Designing a minibinder against an Rrf2 family transcriptional regulator

A tryptophan on one of the target's helices is the landmark of this site, which continues along that helix, past leucine and isoleucine side chains, to a pair of tyrosines. The target is an Rrf2 family transcriptional regulator, and the binder has 70 residues, forming two helices joined by a loop. Every structure and binding effect described here is predicted by computation, not measured.

Target sequence: MKISTRGRYALRMMLDLAEHYSDEYISLKEISKRQDISKKYMEQIIPMLNQGHLLRTAKGQHGGYRLARLPREITLREVVSCAEGGINIIDCLADEVNQCPRAETCMTLPIWEGLNKTINDYLESYTLQDILDRQASDMGTYVI

Starting binder sequence: SSSSRGDSEADREALEDAIEFLEDLLEFAKEFGGNPELARKLERYLEIFRRMLERAEERERRRRKRRRRG

Co-folded model of the target and the binder:
């Protein structure tokens, strides 16, 4: 598994909303222009972000999208997990069955479990605000 | 058992996928920082998995050579 285009675009969308965080909703057209991501593609991602309770939506002339929580309250793990349908380094951790049903695969399962936990812990250590603060400190380094 | 060439190839592919993901994540982490202790753990896993992949690839090469002799 790798972080897919969906995960990367979901993060870029969420960072755009975090950078422009306010009480006002942001149109999909505006996000699309800033991030150079098609509206059609973002419409595929939005349901997963909503299911993860990361977005608020509104219809109408002043409608659009905004973050459901403050940027400092949303972790990188939450965004990537919602967009990817979970973070499991191998398929067997996603399903109940390990990578291999044999004894030698069972003997390596703790290593795979430990890696999976470490990846999730690492992603949990970042919030959207942490990423924005890093960009401001680096003076012109872009996150995309 | 079902541990023949199919299982060895699946193990190698799983290791390759894990290594690729770790490399991506660590590259991302260098850009953003974060918890350095967890980043070092990820680097140790990358080293372990690269060694595991090397061993898996060597086993496949040896199996292929034995079958070709027949």
């Amino acid at each position: 598994m790798k972080i897919s285009t969906r995960g990367r675009y979901a993060l870029r969308m969420m960072l755009d909303l975090a950078e422009h965080y306010s009480d006002e909703y942001i149109s999909l057209k505006e996000i699309s222009k800033r991030q150079d991501i098609s509206k059609k593609y973002m419409e595929q991602i939005i349901p997963m972000l909503n299911q993860g309770h990361l977005l608020r939506t509104a219809k109408g002339q002043h409608g659009g999208y905004r973050l459901a929580r403050l940027p400092r309250e949303i972790t990188l793990r939450e965004v990537v997990s919602c967009a990817e349908g979970g973070i499991n380094i191998i398929d067997c951790l996603a399903d109940e069955v390990n990578q291999c049903p044999r004894a030698e695969t069972c003997m390596t399962l703790p290593i795979w479990e430990g890696l999976n936990k470490t990846i999730n812990d690492y992603l949990e250590s970042y919030t959207l605000q942490d990423i924005l603060d890093r960009q401001a400190s680096d003076m012109g380094t872009y996150v995309i | 058992s079902s541990s023949s060439r199919g299982d060895s190839e699946a193990d190698r592919e799983a290791l390759e996928d894990a290594i690729e993901f770790l490399e991506d994540l660590l590259e991302f982490a260098k850009e953003f920082g974060g918890n350095p202790e967890l980043a070092r753990k990820l680097e140790r896993y990358l080293e372990i998995f690269r060694r595991m992949l090397e061993r898996a690839e060597e086993r496949e090469r040896r199996r292929r050579k034995r079958r070709r002799r027949g």

All edits are to the binder. Its first helix lays Leu15 and Ala18 against target Trp112, and Phe28 against target Leu11 and Leu76. Its second runs along the target from Ile111 to Tyr122. This design is the current lead until a variant improves on it.

Trial 1. Ala29Ser, Glu31Val and Phe32Met, all late in the first helix, give a better predicted binder. Ser29 adds a hydrogen bond to the packing alanine had with target Tyr122, and Val31 keeps the backbone hydrogen bond to target Arg134. Phe32 packed on target Ile131, whereas the flexible Met32 also reaches Tyr126, Asp130 and Arg134. Either the new bond or the broader packing could be responsible, and all three edits are carried forward.

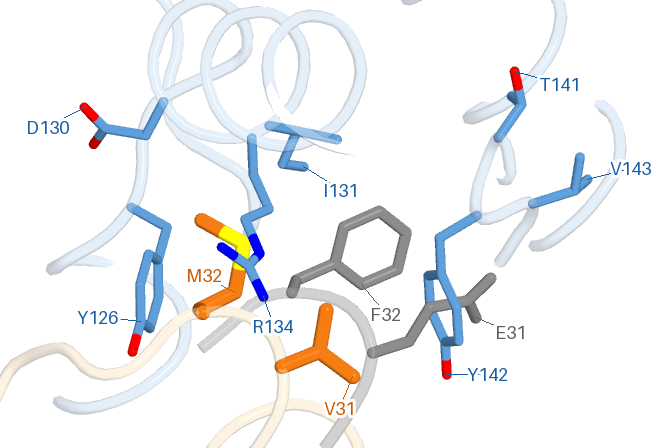
Phe32Met and Glu31Val near target Tyr126, Asp130, Ile131 and Arg134, with old side chains gray, new ones orange and target residues blue. Here and below, any dashes link polar atoms that lie close in one sampled model; a bond that most other predictions lack is treated as absent in the text.

Trial 2. With Ser1Glu, Glu20Trp and Phe49Val, predicted binding is about the same, and the current lead stays. Position 1 has no steady contact. Trp20 still lies against target Lys2 but cannot keep the salt bridge. In the second helix, Phe49 covered target Ile111, Trp112 and Leu115, while valine only grazes Leu115. Small packing gains elsewhere may offset these losses.

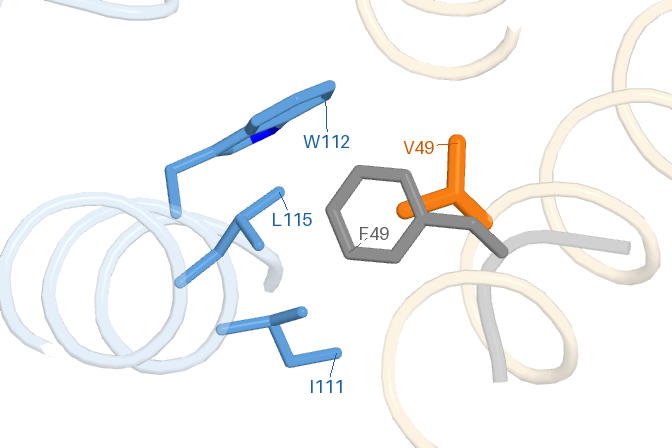
Phe49Val beside target Ile111, Trp112 and Leu115.

Trial 3. Asn35Arg, in the loop, is predicted to stabilize the complex. Asparagine offered a hydrogen bond to target Ser125. Arginine keeps it, bonds to that residue's backbone too, packs along target Tyr122 and Tyr126, and forms a salt bridge with Asp130. Its length and positive charge seem well suited to this polar end of the site, and it joins the current lead.

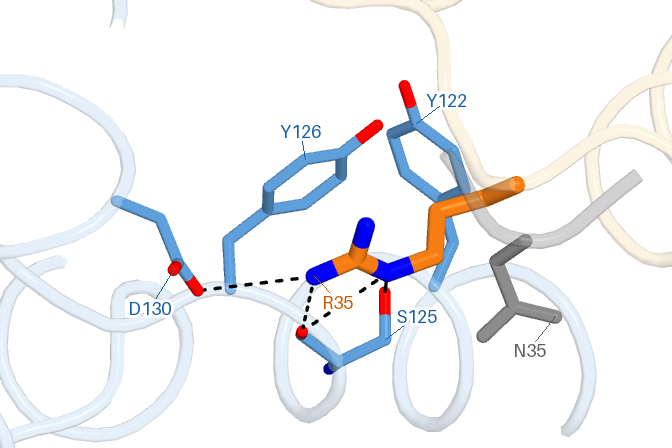
Asn35Arg with target Tyr122, Ser125, Tyr126 and Asp130.

Trial 4. The combination of Asp7Glu, Asp24Met, Lys30Arg and Phe49Met is predicted to bind more tightly. Glu7 preserves the salt bridge to target Arg102, and position 30 stays off the interface. Asp24 hardly reached target Met1, whereas Met24 packs on Ile3. Met49 holds target Trp112 and Leu115 but gives up Ile111. The new hydrophobic contact at 24 is a plausible cause, though it is not tested alone. All four edits are kept.

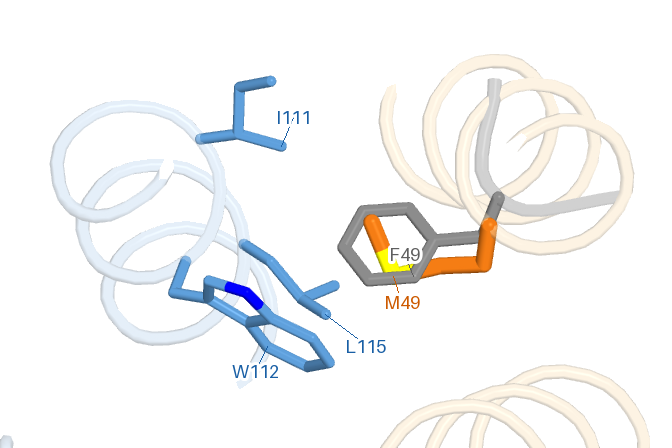
Phe49Met against target Ile111, Trp112 and Leu115.

Trial 5. Leu25Met, Phe28Leu and Tyr45Phe make a much poorer predicted binder and are discarded. Met25 adds target Leu123 to Ile119 and Tyr122, and Phe45 packs just where the tyrosine did. Phe28, however, spanned target Leu76, Tyr122, Tyr126 and Ile131, and leucine retains only Tyr122. The binder shifts, and Arg35 loses its salt bridge. The missing ring at 28 is the likeliest culprit.

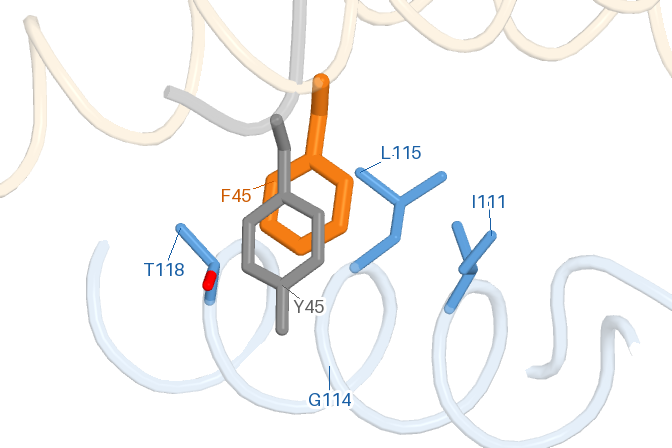
Tyr45Phe alongside target Ile111, Gly114, Leu115 and Thr118.

Trial 6. Gly6Ala, Glu16Gln and Ala18Thr leave the design level by the score, so none is adopted. Positions 6 and 16 of the first helix make no steady contact before or after. Thr18 meets target Ile89 and Trp112 as alanine did, suggesting there is room for a slightly larger side chain.

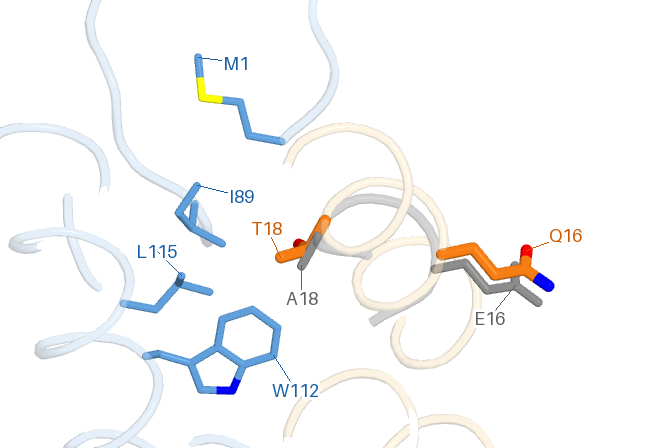
Ala18Thr and Glu16Gln, with target Met1, Ile89, Trp112 and Leu115.

Trial 7. Arg59Met has no appreciable effect on predicted binding and is not kept. This position lies far along the second helix, where neither side chain makes lasting contact with the target, which probably explains why removing the charge matters so little.

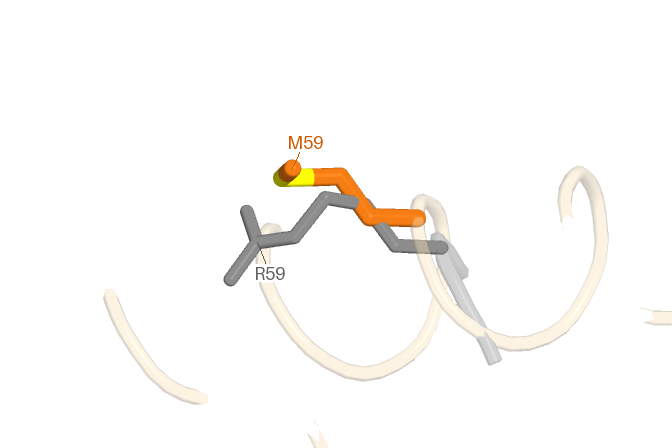
Arg59Met, with no target residue close enough to be drawn.

Trial 8. Together, Phe28Tyr, Met32Leu, Met49Leu and Met52Phe are predicted to destabilize the complex severely, and the current lead stands. Both leucines keep the methionines' packing partners, while Phe52 retains target Ile111 but loses Thr108. Tyr28 only brushes target Leu11 and Tyr122, and the Arg35 salt bridge disappears. The pocket that held phenylalanine may not accommodate a polar hydroxyl, although the other edits could contribute.

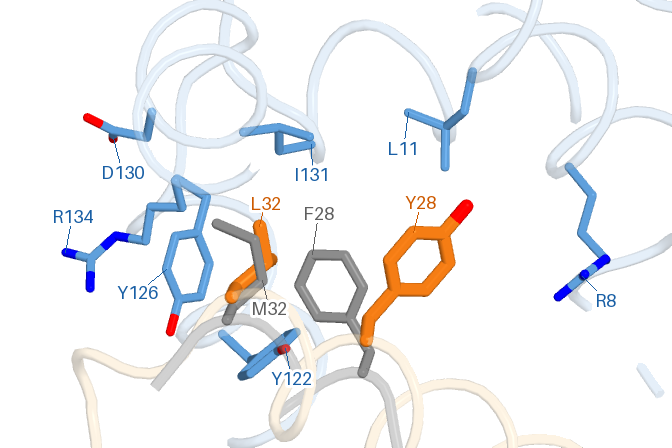
Phe28Tyr and Met32Leu near target Leu11, Tyr122, Tyr126, Ile131 and Arg134.

Trial 9. The variant with Leu25Val, Arg35Met, Tyr45Leu and Met49Gln is far inferior by the score and is dropped. It has no reliable pose, so its contacts cannot be read. The edits shorten the side chain on target Ile119 and Tyr122, remove the charge facing Asp130, take away the ring along Ile111 to Thr118, and put a polar amide by Trp112. Their individual effects cannot be separated.

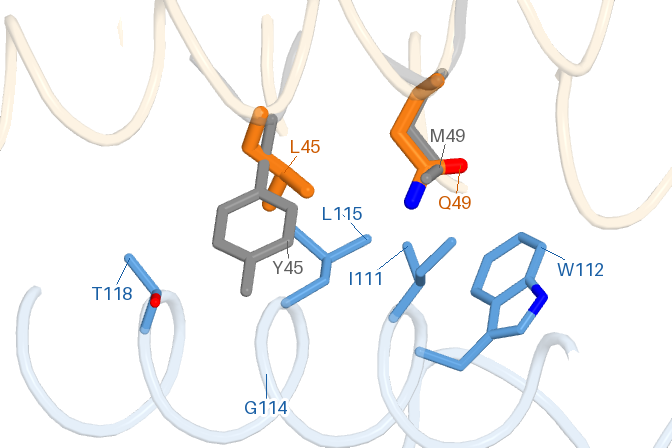
Tyr45Leu and Met49Gln laid onto the earlier design's pose, with target Ile111, Trp112, Gly114, Leu115 and Thr118.

Trial 10. Ala18Thr on its own is neither a better nor a poorer predicted binder, and alanine stays. Both residues pack on target Ile89 and Trp112, and the threonine hydroxyl finds no hydrogen bond with the target that might reward the change.

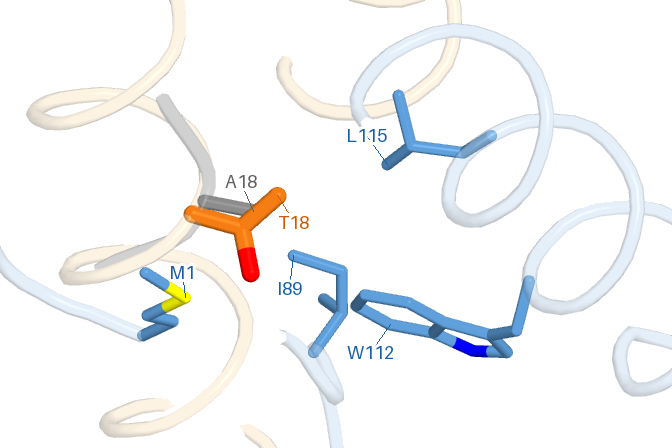
Ala18Thr near target Met1, Ile89, Trp112 and Leu115.

Trial 11. A design carrying Glu20Arg, Ile48Thr and Met49Ser is predicted to bind more weakly and is set aside. Arg20 replaces the salt bridge to target Lys2 with a like charge. Position 48 skims target Ile111 either way. Ser49 leaves target Trp112 and scarcely reaches Leu115, and binder Ala18 loses Trp112 too. Since trial 2 tolerated similar lost contacts at 20 and 49, charge repulsion or the added polarity may be the real cost.

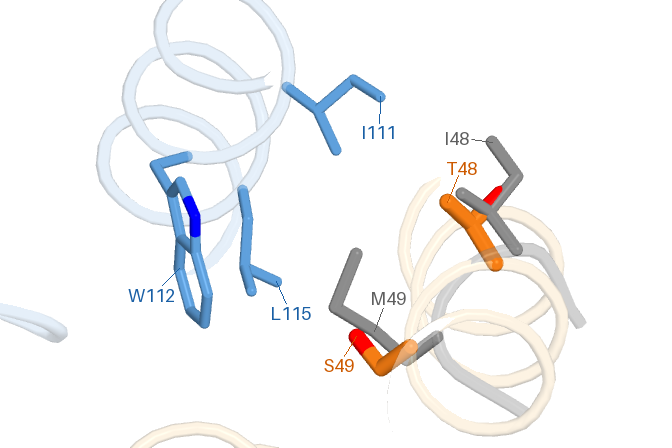
Met49Ser and Ile48Thr beside target Ile111, Trp112 and Leu115.

Trial 12. Arg5Glu, Ala14Leu and Ala18Thr yield a comparable predicted binder, so the current lead is unchanged. Position 5 stays clear of the target. Leu14 packs on target Ile89, Ile90 and Trp112, where alanine made only glancing contact, while Thr18 keeps Trp112 and loses Ile89. The two may simply trade packing.

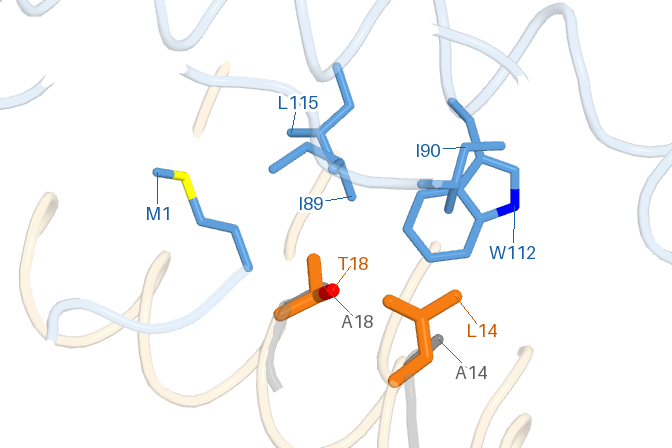
Ala18Thr and Ala14Leu with target Ile89, Ile90 and Trp112.

Trial 13. Predicted binding holds steady with Ser2Pro, Ser8Leu and Ala14Leu, which are not carried forward. Pro2 now grazes target Arg102, and position 8 remains out of contact. Leu14 again covers target Ile89, Ile90 and Trp112, this time with Ala18 intact. The contacts do not explain why this extra packing earns nothing.

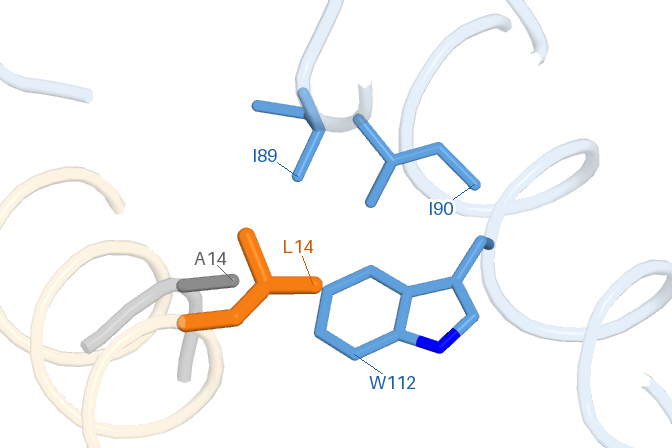
Ala14Leu against target Ile89, Ile90 and Trp112.

Trial 14. Glu16Gln, Ala18Thr and Leu46His come out even with the current lead by the score, and it stays. Neither position 16 nor position 46, in the second helix, engages the target before or after. Thr18 keeps target Trp112 and lets go of Ile89, a contact that appears dispensable.

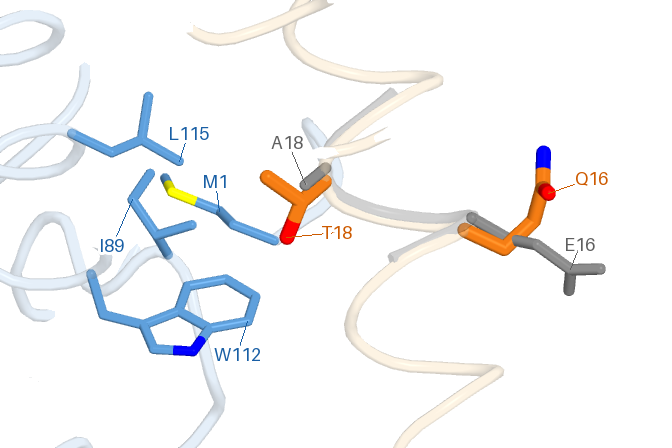
Ala18Thr and Glu16Gln, with target Met1, Ile89, Trp112 and Leu115.

Trial 15. Phe21Leu is predicted to bind about as tightly as the current lead and is not adopted. In the middle of the first helix, phenylalanine touches target Met1, Lys2, Ile3 and Ile119, while leucine keeps only the isoleucines. That hydrophobic packing is presumably the useful part, and it needs no aromatic ring.

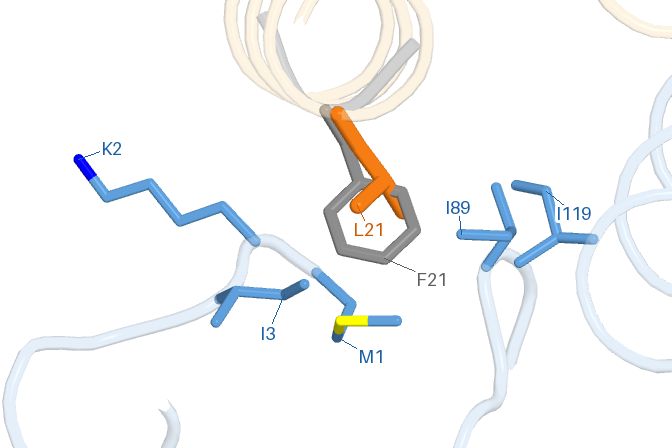
Phe21Leu among target Met1, Lys2, Ile3, Ile89 and Ile119.

Trial 16. Leu15Ile, Met24Phe, Phe28Met and Met52Ile produce a poorer predicted binder and are rejected. Ile15 and Phe24 preserve the contacts with target Trp112 and Ile3, respectively. Met28 holds only Leu76 of its target pocket, Ile52 loses target Thr108 and Ile111, and the Arg35 salt bridge goes again. Reduced packing at 28, 52 or both is the probable cause.

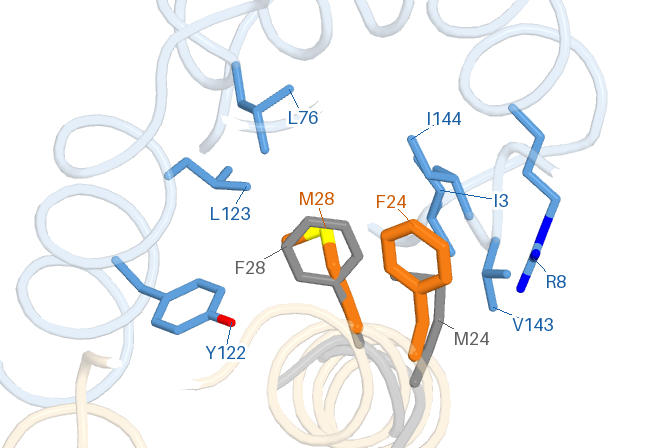
Phe28Met and Met24Phe near target Ile3, Arg8, Leu76 and Tyr122.

Trial 17. After Glu13Arg, Ala18Thr and Glu43Gln, the predicted stability of the complex is essentially unchanged, and the edits are left behind. Positions 13 and 43, one on each helix, have no steady target partner, so their charges seem to matter little. Thr18 once more keeps target Trp112 without Ile89.

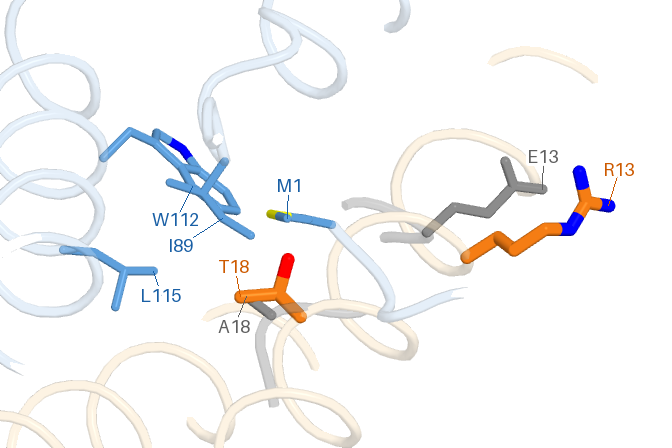
Ala18Thr and Glu13Arg, with target Met1, Ile89, Trp112 and Leu115.

Trial 18. Phe28Thr is predicted to bind far more weakly, and phenylalanine is retained. The small, polar threonine loses target Leu76, Tyr126 and Ile131, and only skims Tyr122, Val143 and Ile144. This single edit isolates the position and supports the suspicion from trials 5, 8 and 16 that the pocket needs a large, flat, nonpolar side chain.

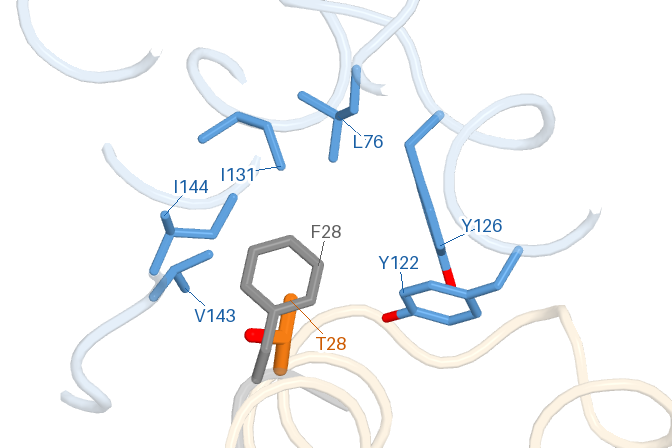
Phe28Thr amid target Leu76, Tyr122, Tyr126, Ile131, Val143 and Ile144.

Trial 19. Arg35Tyr is inferior by the score, so arginine remains. Tyrosine still packs on target Ser125 and Tyr126 and bonds to the Ser125 backbone, but it loses the other hydrogen bond to that serine and the salt bridge to Asp130. Bulk alone apparently cannot replace arginine's charged tip.

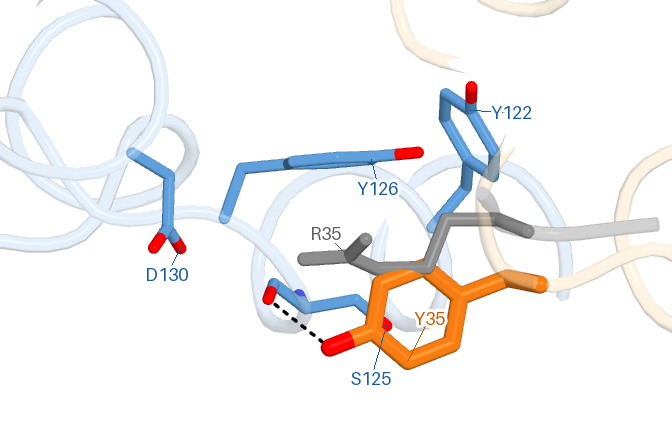
Arg35Tyr with target Tyr122, Ser125, Tyr126 and Asp130.

The best design is the one from trial 4, carrying Asp7Glu, Asp24Met, Ala29Ser, Lys30Arg, Glu31Val, Phe32Met, Asn35Arg and Phe49Met. It is a much better predicted binder than the starting design, and its interface is modelled with confidence.

Final binder sequence: SSSSRGESEADREALEDAIEFLEMLLEFSRVMGGRPELARKLERYLEIMRRMLERAEERERRRRKRRRRG

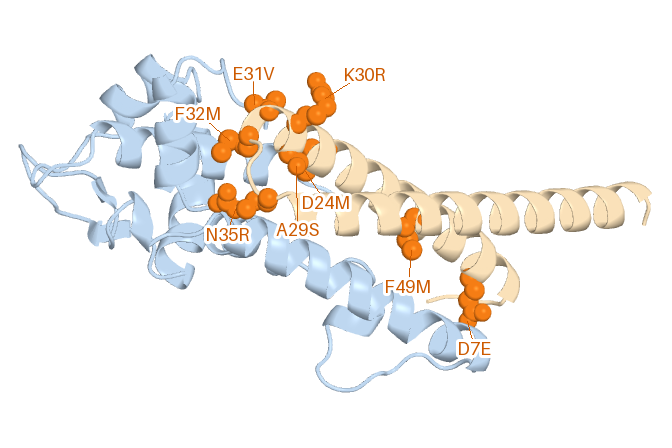
The whole final complex, with the target pale blue, the binder pale orange and the side chains that differ from the start as orange spheres.

The predictions favor, most clearly, phenylalanine at binder position 28, set among target Leu76, Tyr122, Tyr126 and Ile131, and arginine at 35, reaching target Ser125 and Asp130. Single edits support both. Around them, the favored design has serine at 29 against target Tyr122, methionine at 32 on Ile131 and methionine at 24 on Ile3, although these arrived in groups.

Binder Leu25, Tyr45, Met49 and Met52 cover the target helix from Thr108 to Tyr122. They are sensible to keep, but their individual worth is unresolved, and valine at 49 is tolerated in one combination. Leucine suffices at binder position 21, while extra bulk at 14 or 18, near target Trp112, brings no predicted gain. Nor do edits confined to positions away from the interface.

The changes to avoid are smaller or more polar residues at binder position 28 and loss of the positive charge at 35. More tentatively, the predictions disfavor a polar residue at 49 and a positive charge at 20, opposite target Lys2.